# Nanobody variants against a PspA-associated domain-containing protein

The target was a PspA-associated domain-containing protein.

Target sequence: MIVRILNENQYVVPSLYYDDINKLDNEIVHLIAKGDEKGFKNTYAKLIEIVRKNGVPMDVKAIKESDLIIPPADLTFEEARRIFVGEGLIPG

Starting nanobody, numbered sequentially along the chain: QVQLQESGGGLVQPGGSLRLSCAASGFTVQGSWMNWVRQAPEKGLEWVSAILGSGGRTYYKDSVKGRFTVSRDNAKNTLYLQMNSLKPEDAAQYYCAKIRRAQRIEDAYRGQGTQVTVSS

This is the structural model for those sequences.
């Protein structure tokens, strides 16, 4: 799967990490709902690390549409409160 | 329900400027993660720019940095994209998109789009 982290390049991430990413995404929603800023920072860092460590950066010459768009790695708790709301991934 | 309506597209010469607008309803633009995406003929959707947070932090694809400016008018609940120094490679259908979480671009809420054509 192709993943873009805003303010970073795109990564090709093995699809076997999809469940891990989805689990962390859902945990972030829960932490935001609890007002747990420290928990958010730690869990979001793990989400970013999965992409950075297990992904292969795409060649800028071959840049294509992203499968997933992730906010910047330095996303604040205040910003996240407006992004990580509601139930998990919602079918369009 | 979320609704987005893009406008302001048109035909310009290379080096010209356009200002795109995106009128939003069903949610508040302020603080939301709002994005501009574009699609050239026979191409997939391409992320262009974003604004997020109540402070309005902005992000740009490298190829548009310094030429494009995303902004919003919270009183009008409207998103803008000021496009300067337009190039032929910028020609595309432009959409504003609301992305709620880590999600695929094609699954984001977006309007009908507005066409930008750049020709000499």
């Amino acid at each position: 799967m192709i993943v873009r982290i805003l303010n970073e390049n795109q990564y090709v991430v093995p699809s076997l990490y999809y469940d891990d990413i989805n689990k962390l995404d859902n945990e972030i929603v829960h932490l935001i709902a609890k007002g747990d800023e420290k928990g958010f920072k730690n869990t979001y860092a793990k989400l970013i690390e999965i992409v950075r460590k297990n992904g292969v950066p795409m060649d800028v010459k071959a840049i294509k549409e992203s499968d997933l768009i992730i906010p910047p790695a330095d996303l604040t708790f205040e910003e996240a409160r407006r992004i990580f709301v509601g139930e998990g991934l919602i079918p369009g | 329900q979320v609704q987005l309506q893009e406008s302001g597209g048109g035909l310009v010469q290379p080096g010209g400027s356009l200002r795109l607008s995106c009128a939003a309803s069903g949610f508040t633009v302020q603080g939301s993660w709002m994005n501009w995406v574009r699609q050239a003929p026979e191409k997939g959707l391409e992320w262009v720019s974003a604004i997020l947070g109540s402070g309005g932090r902005t992000y740009y694809k490298d190829s548009v940095k310094g030429r494009f400016t995303v902004s919003r008018d919270n009183a009008k609940n409207t998103l803008y994209l000021q496009m300067n120094s337009l190039k032929p490679e910028d020609a595309a259908q432009y959409y504003c998109a609301k992305i709620r979480r880590a999600q695929r671009i094609e699954d984001a809420y977006r309007g009908q789009g507005t066409q930008v054509t750049v020709s000499s």

All complexes were computer models, and all binding outcomes were predicted from them rather than measured.

## Loop contacts with charged target residues

The first candidate carried lysine in place of Arg57, a binder CDR2 residue that formed salt bridges with target Asp74 and Glu79. The mutation was expected to leave affinity intact. Lysine paired with Glu79 but not Asp74, suggesting that a shorter cation was adequate beside these acids. The starting design remained the parent sequence, the best so far and the basis for the next comparison.

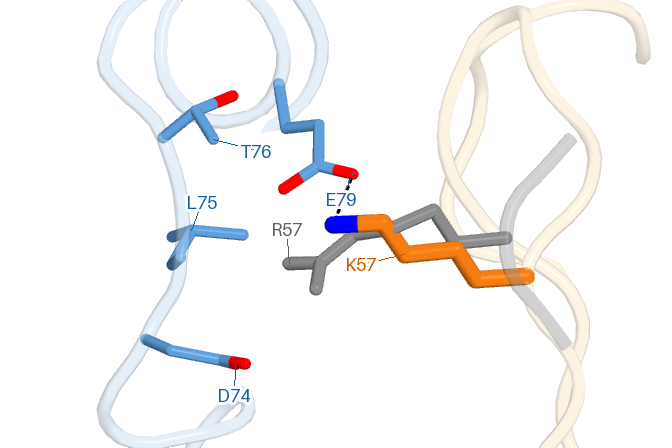
Lysine (orange) in place of binder Arg57 (gray), with target residues including Asp74 and Glu79 in blue. Dashes in these pictures mark polar contacts in a single prediction; the text follows the consensus of the predictions, so the two can differ.

In CDR3, histidine was placed at binder position 104, where arginine had rested against target Asp67. The modelled complex was likely no different in strength from that of the parent sequence, which was retained. Histidine lay against target Leu68 instead, apparently exchanging one modest contact for another.

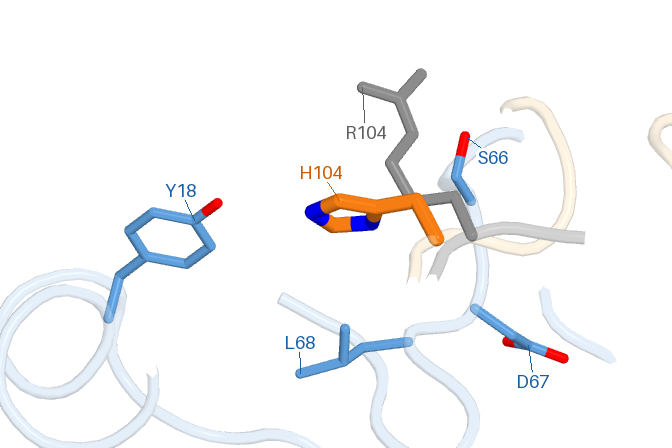
Histidine in place of binder Arg104, near target Ser66, Asp67 and Leu68.

The next candidate had valine in place of Gln30, a CDR1 residue whose backbone hydrogen-bonded to target Arg82. It was predicted to come out level with the parent sequence and was not kept. Valine made the same bond, as might be expected of an interaction that used only the binder's main chain.

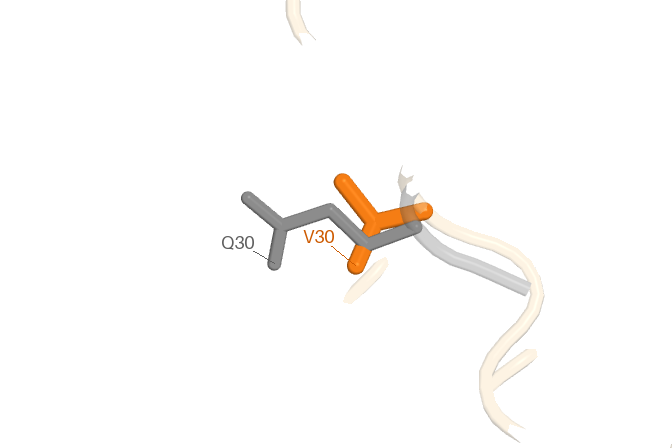
Valine in place of binder Gln30, with no target residue near enough to be drawn.

Tryptophan in place of binder Gly31 was combined with histidine in place of Arg57. The CDR1 glycine had only grazed target Arg82, whereas the arginine paired with target Asp74 and Glu79. Together the mutations made for a worse predicted binder and were dropped. Trp31 packed against Arg82, but binder Gln30 lost its bond to that residue, and His57 formed no salt bridge. Histidine is short and mostly neutral, so it plausibly suited the acids less than lysine had, although the bulky tryptophan may have shared responsibility.

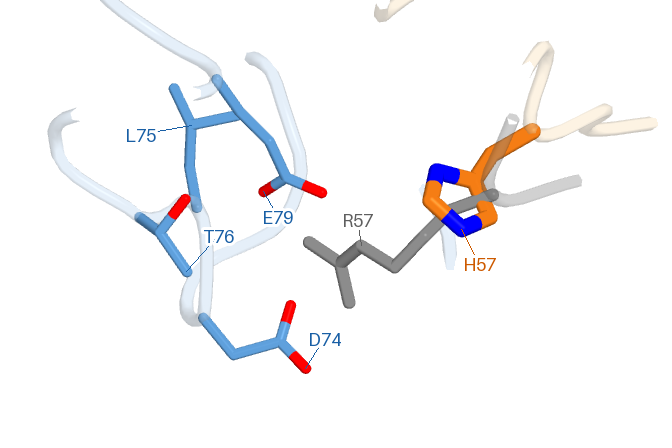
Histidine in place of binder Arg57, near target Asp74 and Glu79.

Another candidate paired aspartate in place of Gln30, whose backbone bonded to target Arg82, with arginine in place of Ser54, a CDR2 residue that brushed target Glu78. Affinity was expected to be unchanged, and the parent sequence stood. Asp30 preserved the backbone bond, while Arg54 brought its positive charge close to that of Arg82. The mutations may each have mattered little, or their effects may have cancelled.

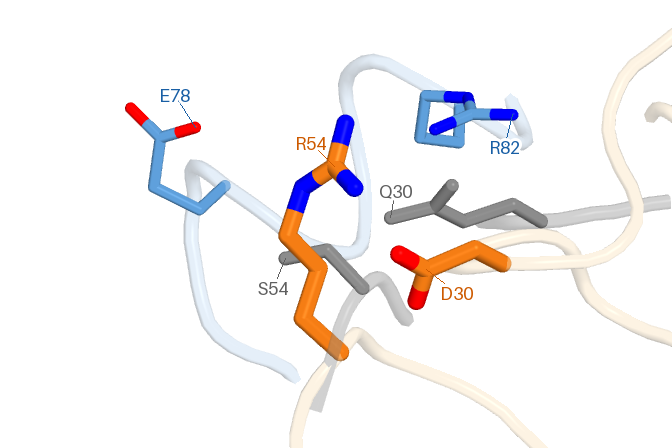
Aspartate and arginine in place of binder Gln30 and Ser54, near target Glu78 and Arg82.

## The nonpolar surface around target Ile69

Phenylalanine was introduced in place of binder Trp33, a CDR1 residue lying against target Leu6, Ile69, Ile70, Pro71 and Ile83. The complex was predicted to be tighter, and this candidate became the parent sequence. Phe33 kept these contacts except that with Ile70. Elsewhere, binder Trp47 reached target Ile69, and the backbone of binder Ala102 bonded to target Asp25. The smaller ring may have let neighbouring residues settle more closely, although the Trp47 contact had also appeared in candidates with no predicted gain.

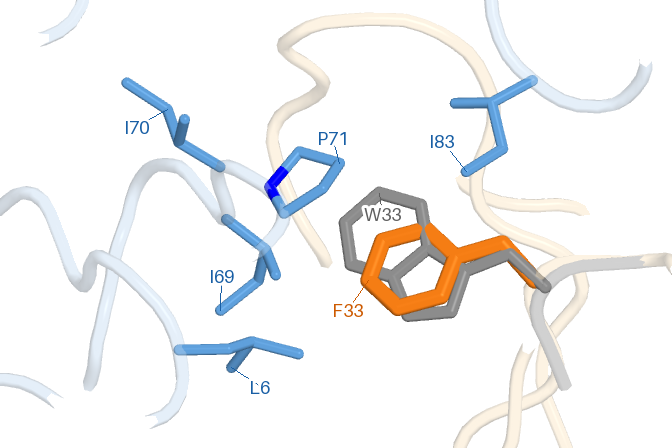
Phenylalanine in place of binder Trp33, among target Leu6, Ile69, Ile70, Pro71 and Ile83.

The following candidate carried asparagine in place of Thr28 in CDR1 and arginine in place of Ile99 in CDR3. The threonine had lightly touched target Arg82, and the isoleucine had packed against target Ile69. The pair was predicted to fall behind the parent sequence and was set aside. Asn28 had no stable contact, and although Arg99 still met Ile69, binder Phe33 no longer did. A charge beside this nonpolar surface was a plausible cost, but neither mutation was examined alone.

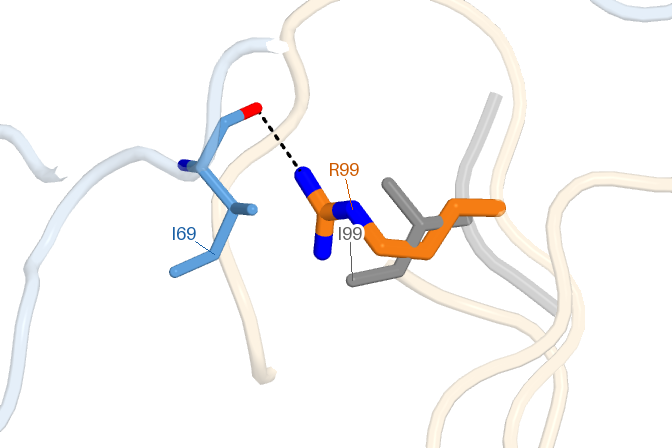
Arginine in place of binder Ile99, beside target Ile69.

Leucine was then tried in place of binder Ala102, a CDR3 residue that touched target Asp25 and bonded to it through the backbone. This made for a better predicted binder and was carried forward. Leu102 gave up the hydrogen bond but stayed against Asp25 and extended to target Leu47 and Phe84. Binder Leu52 also gained contact with target Leu75 and Ile83, and binder Arg104 formed a salt bridge with target Asp67. The larger side chain probably covered hydrophobic surface beyond the reach of alanine.

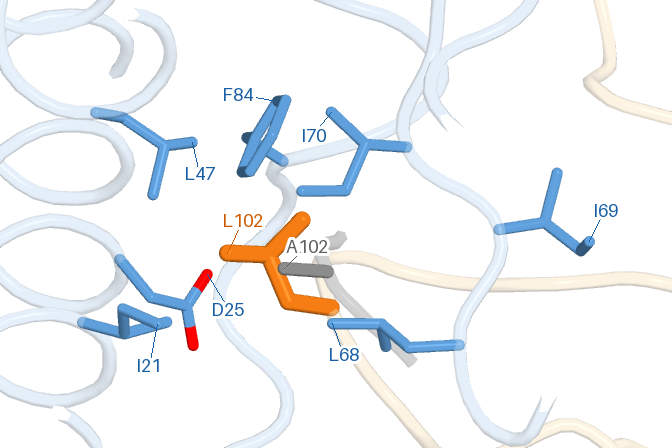
Leucine in place of binder Ala102, with target residues including Ile21, Asp25, Leu47 and Phe84.

## The CDR2 edge and the middle of CDR3

Phenylalanine in place of binder Tyr59 came together with threonine in place of Arg100. The CDR2 tyrosine had lain against target Leu6, Asn7 and Pro72, while the CDR3 arginine only skirted target Ile83 and Glu87. The mutations were expected to raise affinity, and both entered the parent sequence. Phe59 kept the same partners, Thr100 scarcely reached Ile83, and binder Ile99 lost contact with target Ile69. These contacts did not explain the gain.

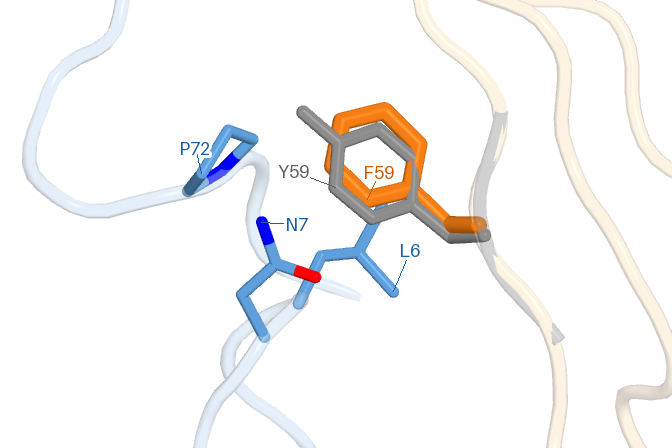
Phenylalanine in place of binder Tyr59, beside target Leu6, Asn7 and Pro72.

The next candidate restored tyrosine in place of Phe59, whose ring met target Leu6, Asn7 and Pro72. The modelled complex was about as tight as before, so phenylalanine stayed. Tyrosine touched the same residues, although binder Ile105 lost contact with target Ser66. The hydroxyl thus appeared unimportant, which pointed to the mutation at position 100 as the likelier source of the preceding gain.

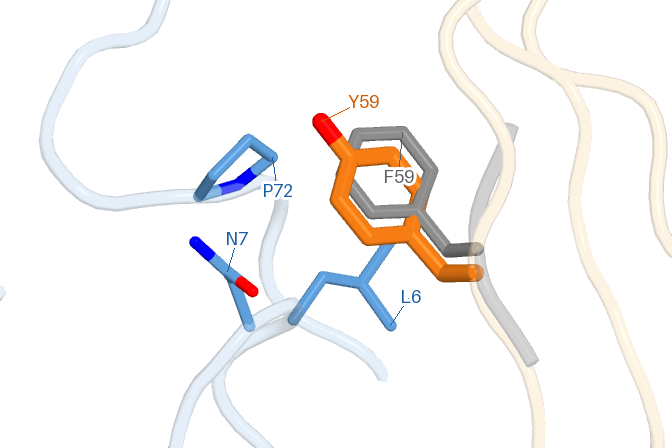
Tyrosine in place of binder Phe59, beside target Leu6, Asn7 and Pro72.

Tyrosine in place of Phe59 was also combined with valine in place of binder Leu102, which contacted target Asp25, Leu47 and Phe84. The candidate was predicted to finish level with the parent sequence and was not adopted. Tyr59 kept the ring's usual partners. Val102 lost Leu47 and Phe84 but met target Leu68 and Ile70 and recovered the backbone bond to Asp25. This alternative packing may have compensated for its shorter reach.

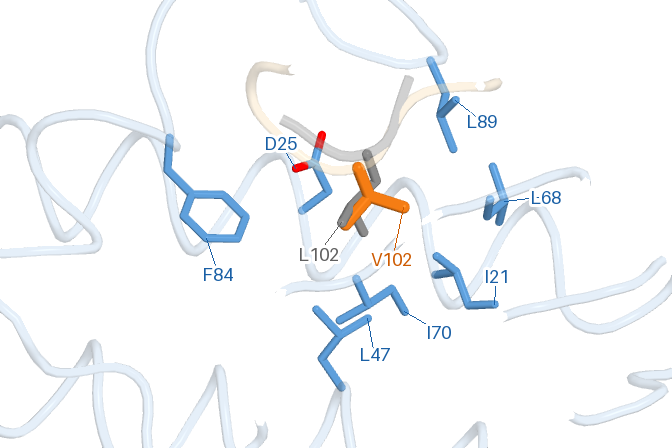
Valine in place of binder Leu102, with target residues including Asp25, Leu47, Leu68, Ile70 and Phe84.

Glutamate in place of binder Gly55 was paired with glycine in place of Arg101. Gly55, in CDR2, had no persistent contact. Arg101, in CDR3, formed a salt bridge with target Asp25, hydrogen-bonded to target Asn26, lay against target Val29 and Phe84, and shared a main-chain bond with target Ile83. The pair made for a better predicted binder and became the parent sequence.

Glu55 found no steady partner, and Gly101 kept only the main-chain bond. Binder Leu52 left target Pro72, but framework residues Gly44, Leu45 and Glu46 now engaged target Glu65, Ser66 and Lys64, respectively, with Gly44 and Leu45 using backbone hydrogen bonds. A less bulky, more flexible CDR3 may have let the nanobody seat differently, although a contribution from Glu55 could not be excluded.

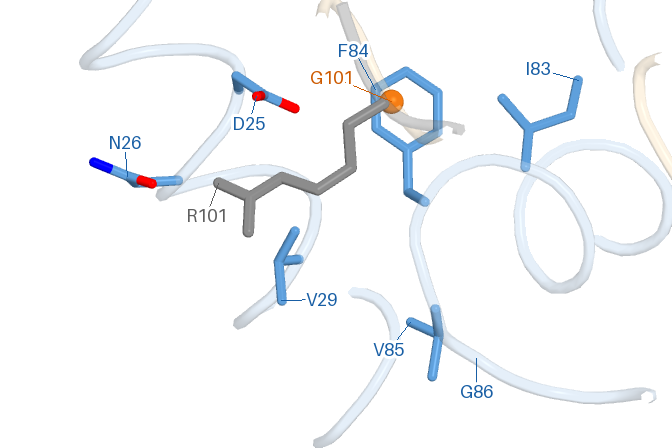
Glycine in place of binder Arg101, with target residues including Asp25, Asn26, Val29, Ile83 and Phe84.

## CDR1 and the surface around target Leu6

In CDR1, leucine in place of Phe27 accompanied serine in place of Gly31. The phenylalanine had rested on target Leu89, and the glycine had been in marginal contact with target Arg82. The mutations were expected to lower affinity and were discarded. Leu27 made no lasting contact, Ser31 only brushed target Arg82 and Glu87, and binder Thr28 lost its backbone bond to Arg82. Binder Phe33 also parted from target Pro71, suggesting that one or both mutations had shifted the loop.

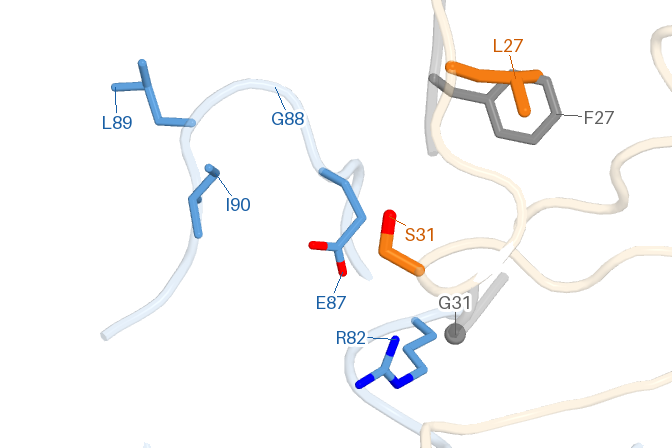
Leucine and serine in place of binder Phe27 and Gly31, near target Arg82, Glu87 and Leu89.

A further candidate had tyrosine in place of Phe59 and glycine in place of Gln103. The ring lay against target Leu6, Asn7 and Pro72, whereas the CDR3 glutamine hardly reached target Leu68. It was predicted to come out far behind the parent sequence and was rejected. Contacts at both positions were unchanged and offered no explanation. Because tyrosine had been tolerated in an earlier parent sequence, Gly103 was the likelier cause, perhaps by making a loop that already held Gly101 too mobile.

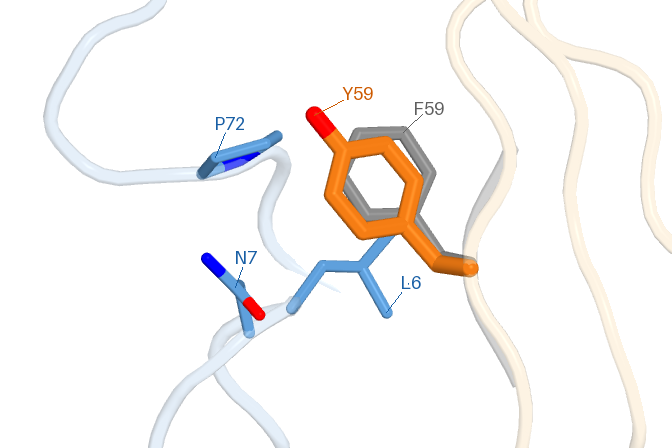
Tyrosine in place of binder Phe59, with target Leu6, Asn7 and Pro72.

In CDR2, glutamate in place of Arg57 was combined with arginine in place of Phe59. Arg57 had paired with target Asp74 and Glu79, and Phe59 had covered target Leu6, Asn7 and Pro72. The complex was predicted to be far looser, and the parent sequence was kept. No reliable binding arrangement emerged, so new contacts could not be assigned. Repulsion between Glu57 and the target's acids, and loss of the aromatic ring, were both plausible causes.

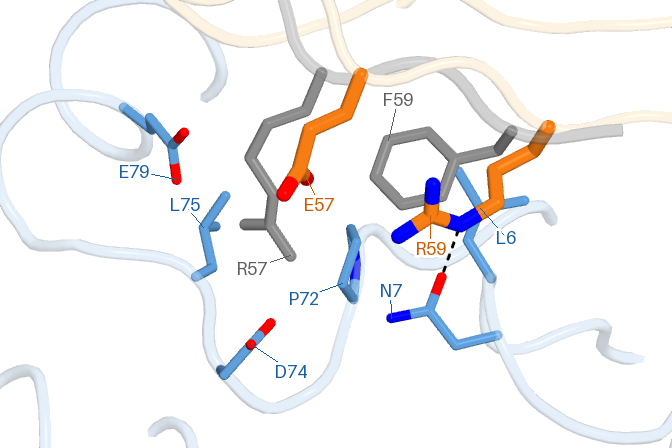
Glutamate and arginine in place of binder Arg57 and Phe59, with target Leu6, Asn7, Pro72, Asp74 and Glu79.

Tryptophan was reintroduced in place of binder Phe33, which sat against target Leu6, Ile69, Pro71 and Ile83. This made for a worse predicted binder, so phenylalanine remained. Tryptophan reached the same residues, but binder Glu46 lost target Lys64 and binder Ile99 lost target Ile69. Consistent with the earlier exchange in the opposite direction, the larger ring seemed to hinder close packing elsewhere.

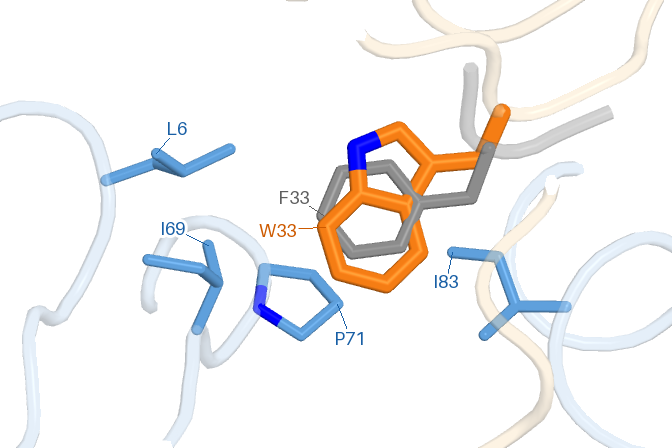
Tryptophan in place of binder Phe33, among target Leu6, Ile69, Pro71 and Ile83.

Aspartate in place of binder Gly26 was paired with arginine in place of Phe59. The CDR1 glycine had shared a main-chain bond with target Ile90, and the ring had contacted target Leu6, Asn7 and Pro72. The mutations were expected to lower affinity greatly and were not kept. Asp26 had no stable partner, and Arg59 hydrogen-bonded to Asn7 but lost Pro72. Binder Leu45 also lost its bond to target Ser66. Both candidates bearing Arg59 fared very poorly, suggesting a preference for a ring there, though each carried another potentially costly mutation.

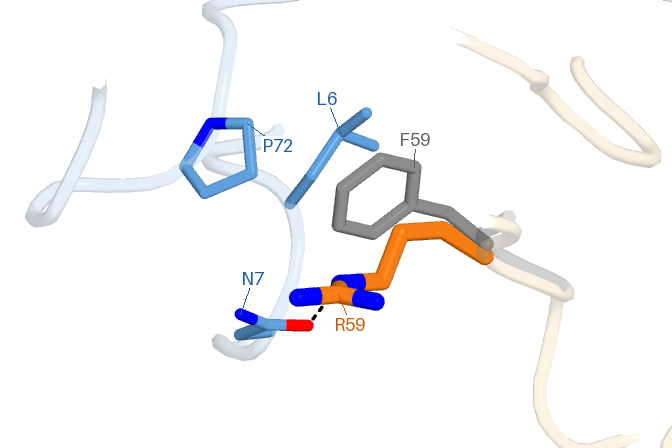
Arginine in place of binder Phe59, beside target Leu6, Asn7 and Pro72.

Valine in place of binder Thr28 was combined with alanine in place of Gly31. In this parent sequence, Thr28 bonded through its backbone to target Arg82 and Gly88 and through its hydroxyl to the Gly88 backbone, while Gly31 just grazed Arg82. The candidate was predicted to trail the parent sequence and was dropped. Ala31 packed against Arg82, but Val28 held no steady contact. Valine resembles threonine in shape but lacks the hydroxyl, which could explain the loss, as could a loop distortion caused by alanine.

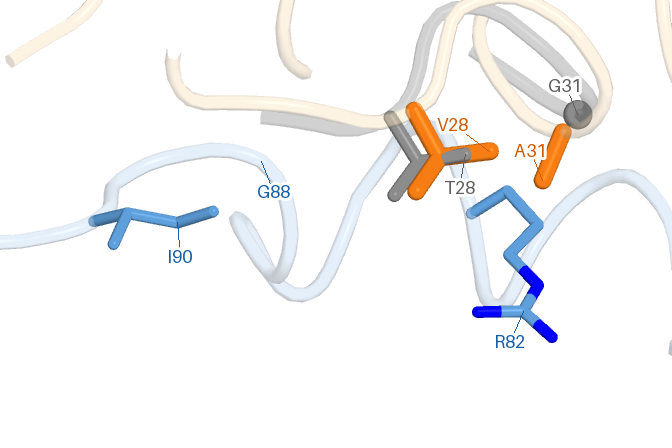
Valine and alanine in place of binder Thr28 and Gly31, near target Arg82, Gly88 and Ile90.

## The interface as a whole

The best candidate differed from the starting design by Phe33, Glu55, Phe59, Thr100, Gly101 and Leu102. It was predicted to bind far better than the start, and its interface was modelled with confidence.

Its sequence was: QVQLQESGGGLVQPGGSLRLSCAASGFTVQGSFMNWVRQAPEKGLEWVSAILGSEGRTFYKDSVKGRFTVSRDNAKNTLYLQMNSLKPEDAAQYYCAKITGLQRIEDAYRGQGTQVTVSS

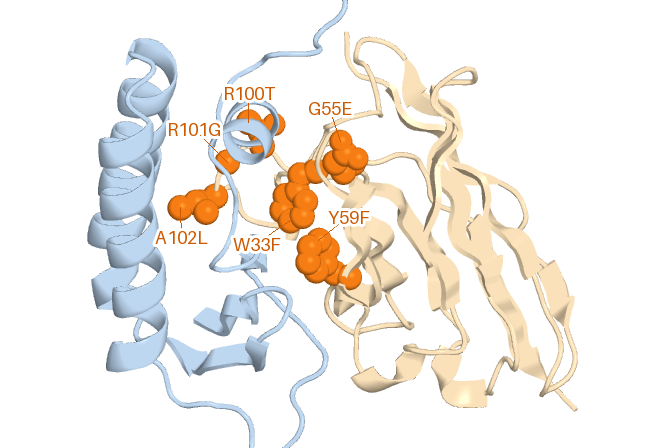
The whole final complex, with the target in pale blue, the binder in pale orange and the side chains that differ from the start as orange spheres.

The predictions favored hydrophobic side chains of suitable size against the target's nonpolar surface. Binder Phe33, supported by Trp47 and Ile99, covered the region around target Leu6 and Ile69, and phenylalanine was preferred to tryptophan at position 33. Position 102 favored leucine over alanine, with valine apparently tolerated. Position 59 accepted phenylalanine or tyrosine, and position 57 suited arginine or lysine opposite the target's acids.

Around these residues, the favored design relied on backbone hydrogen bonds from binder Gly26, Thr28, Gln30, Gly44, Leu45, Gly101 and Ile105. Position 30 tolerated quite different side chains, and the arginines at 100 and 101 were dispensable, despite the extensive contacts of Arg101.

The predictions argued against removing the positive charge at binder position 57, placing arginine at 59 or 99, introducing glycine at 103, and disturbing Gly26, Phe27, Thr28 or Gly31. These cautions all came from paired mutations, so they were less certain than the preferences for phenylalanine at 33 and leucine over alanine at 102.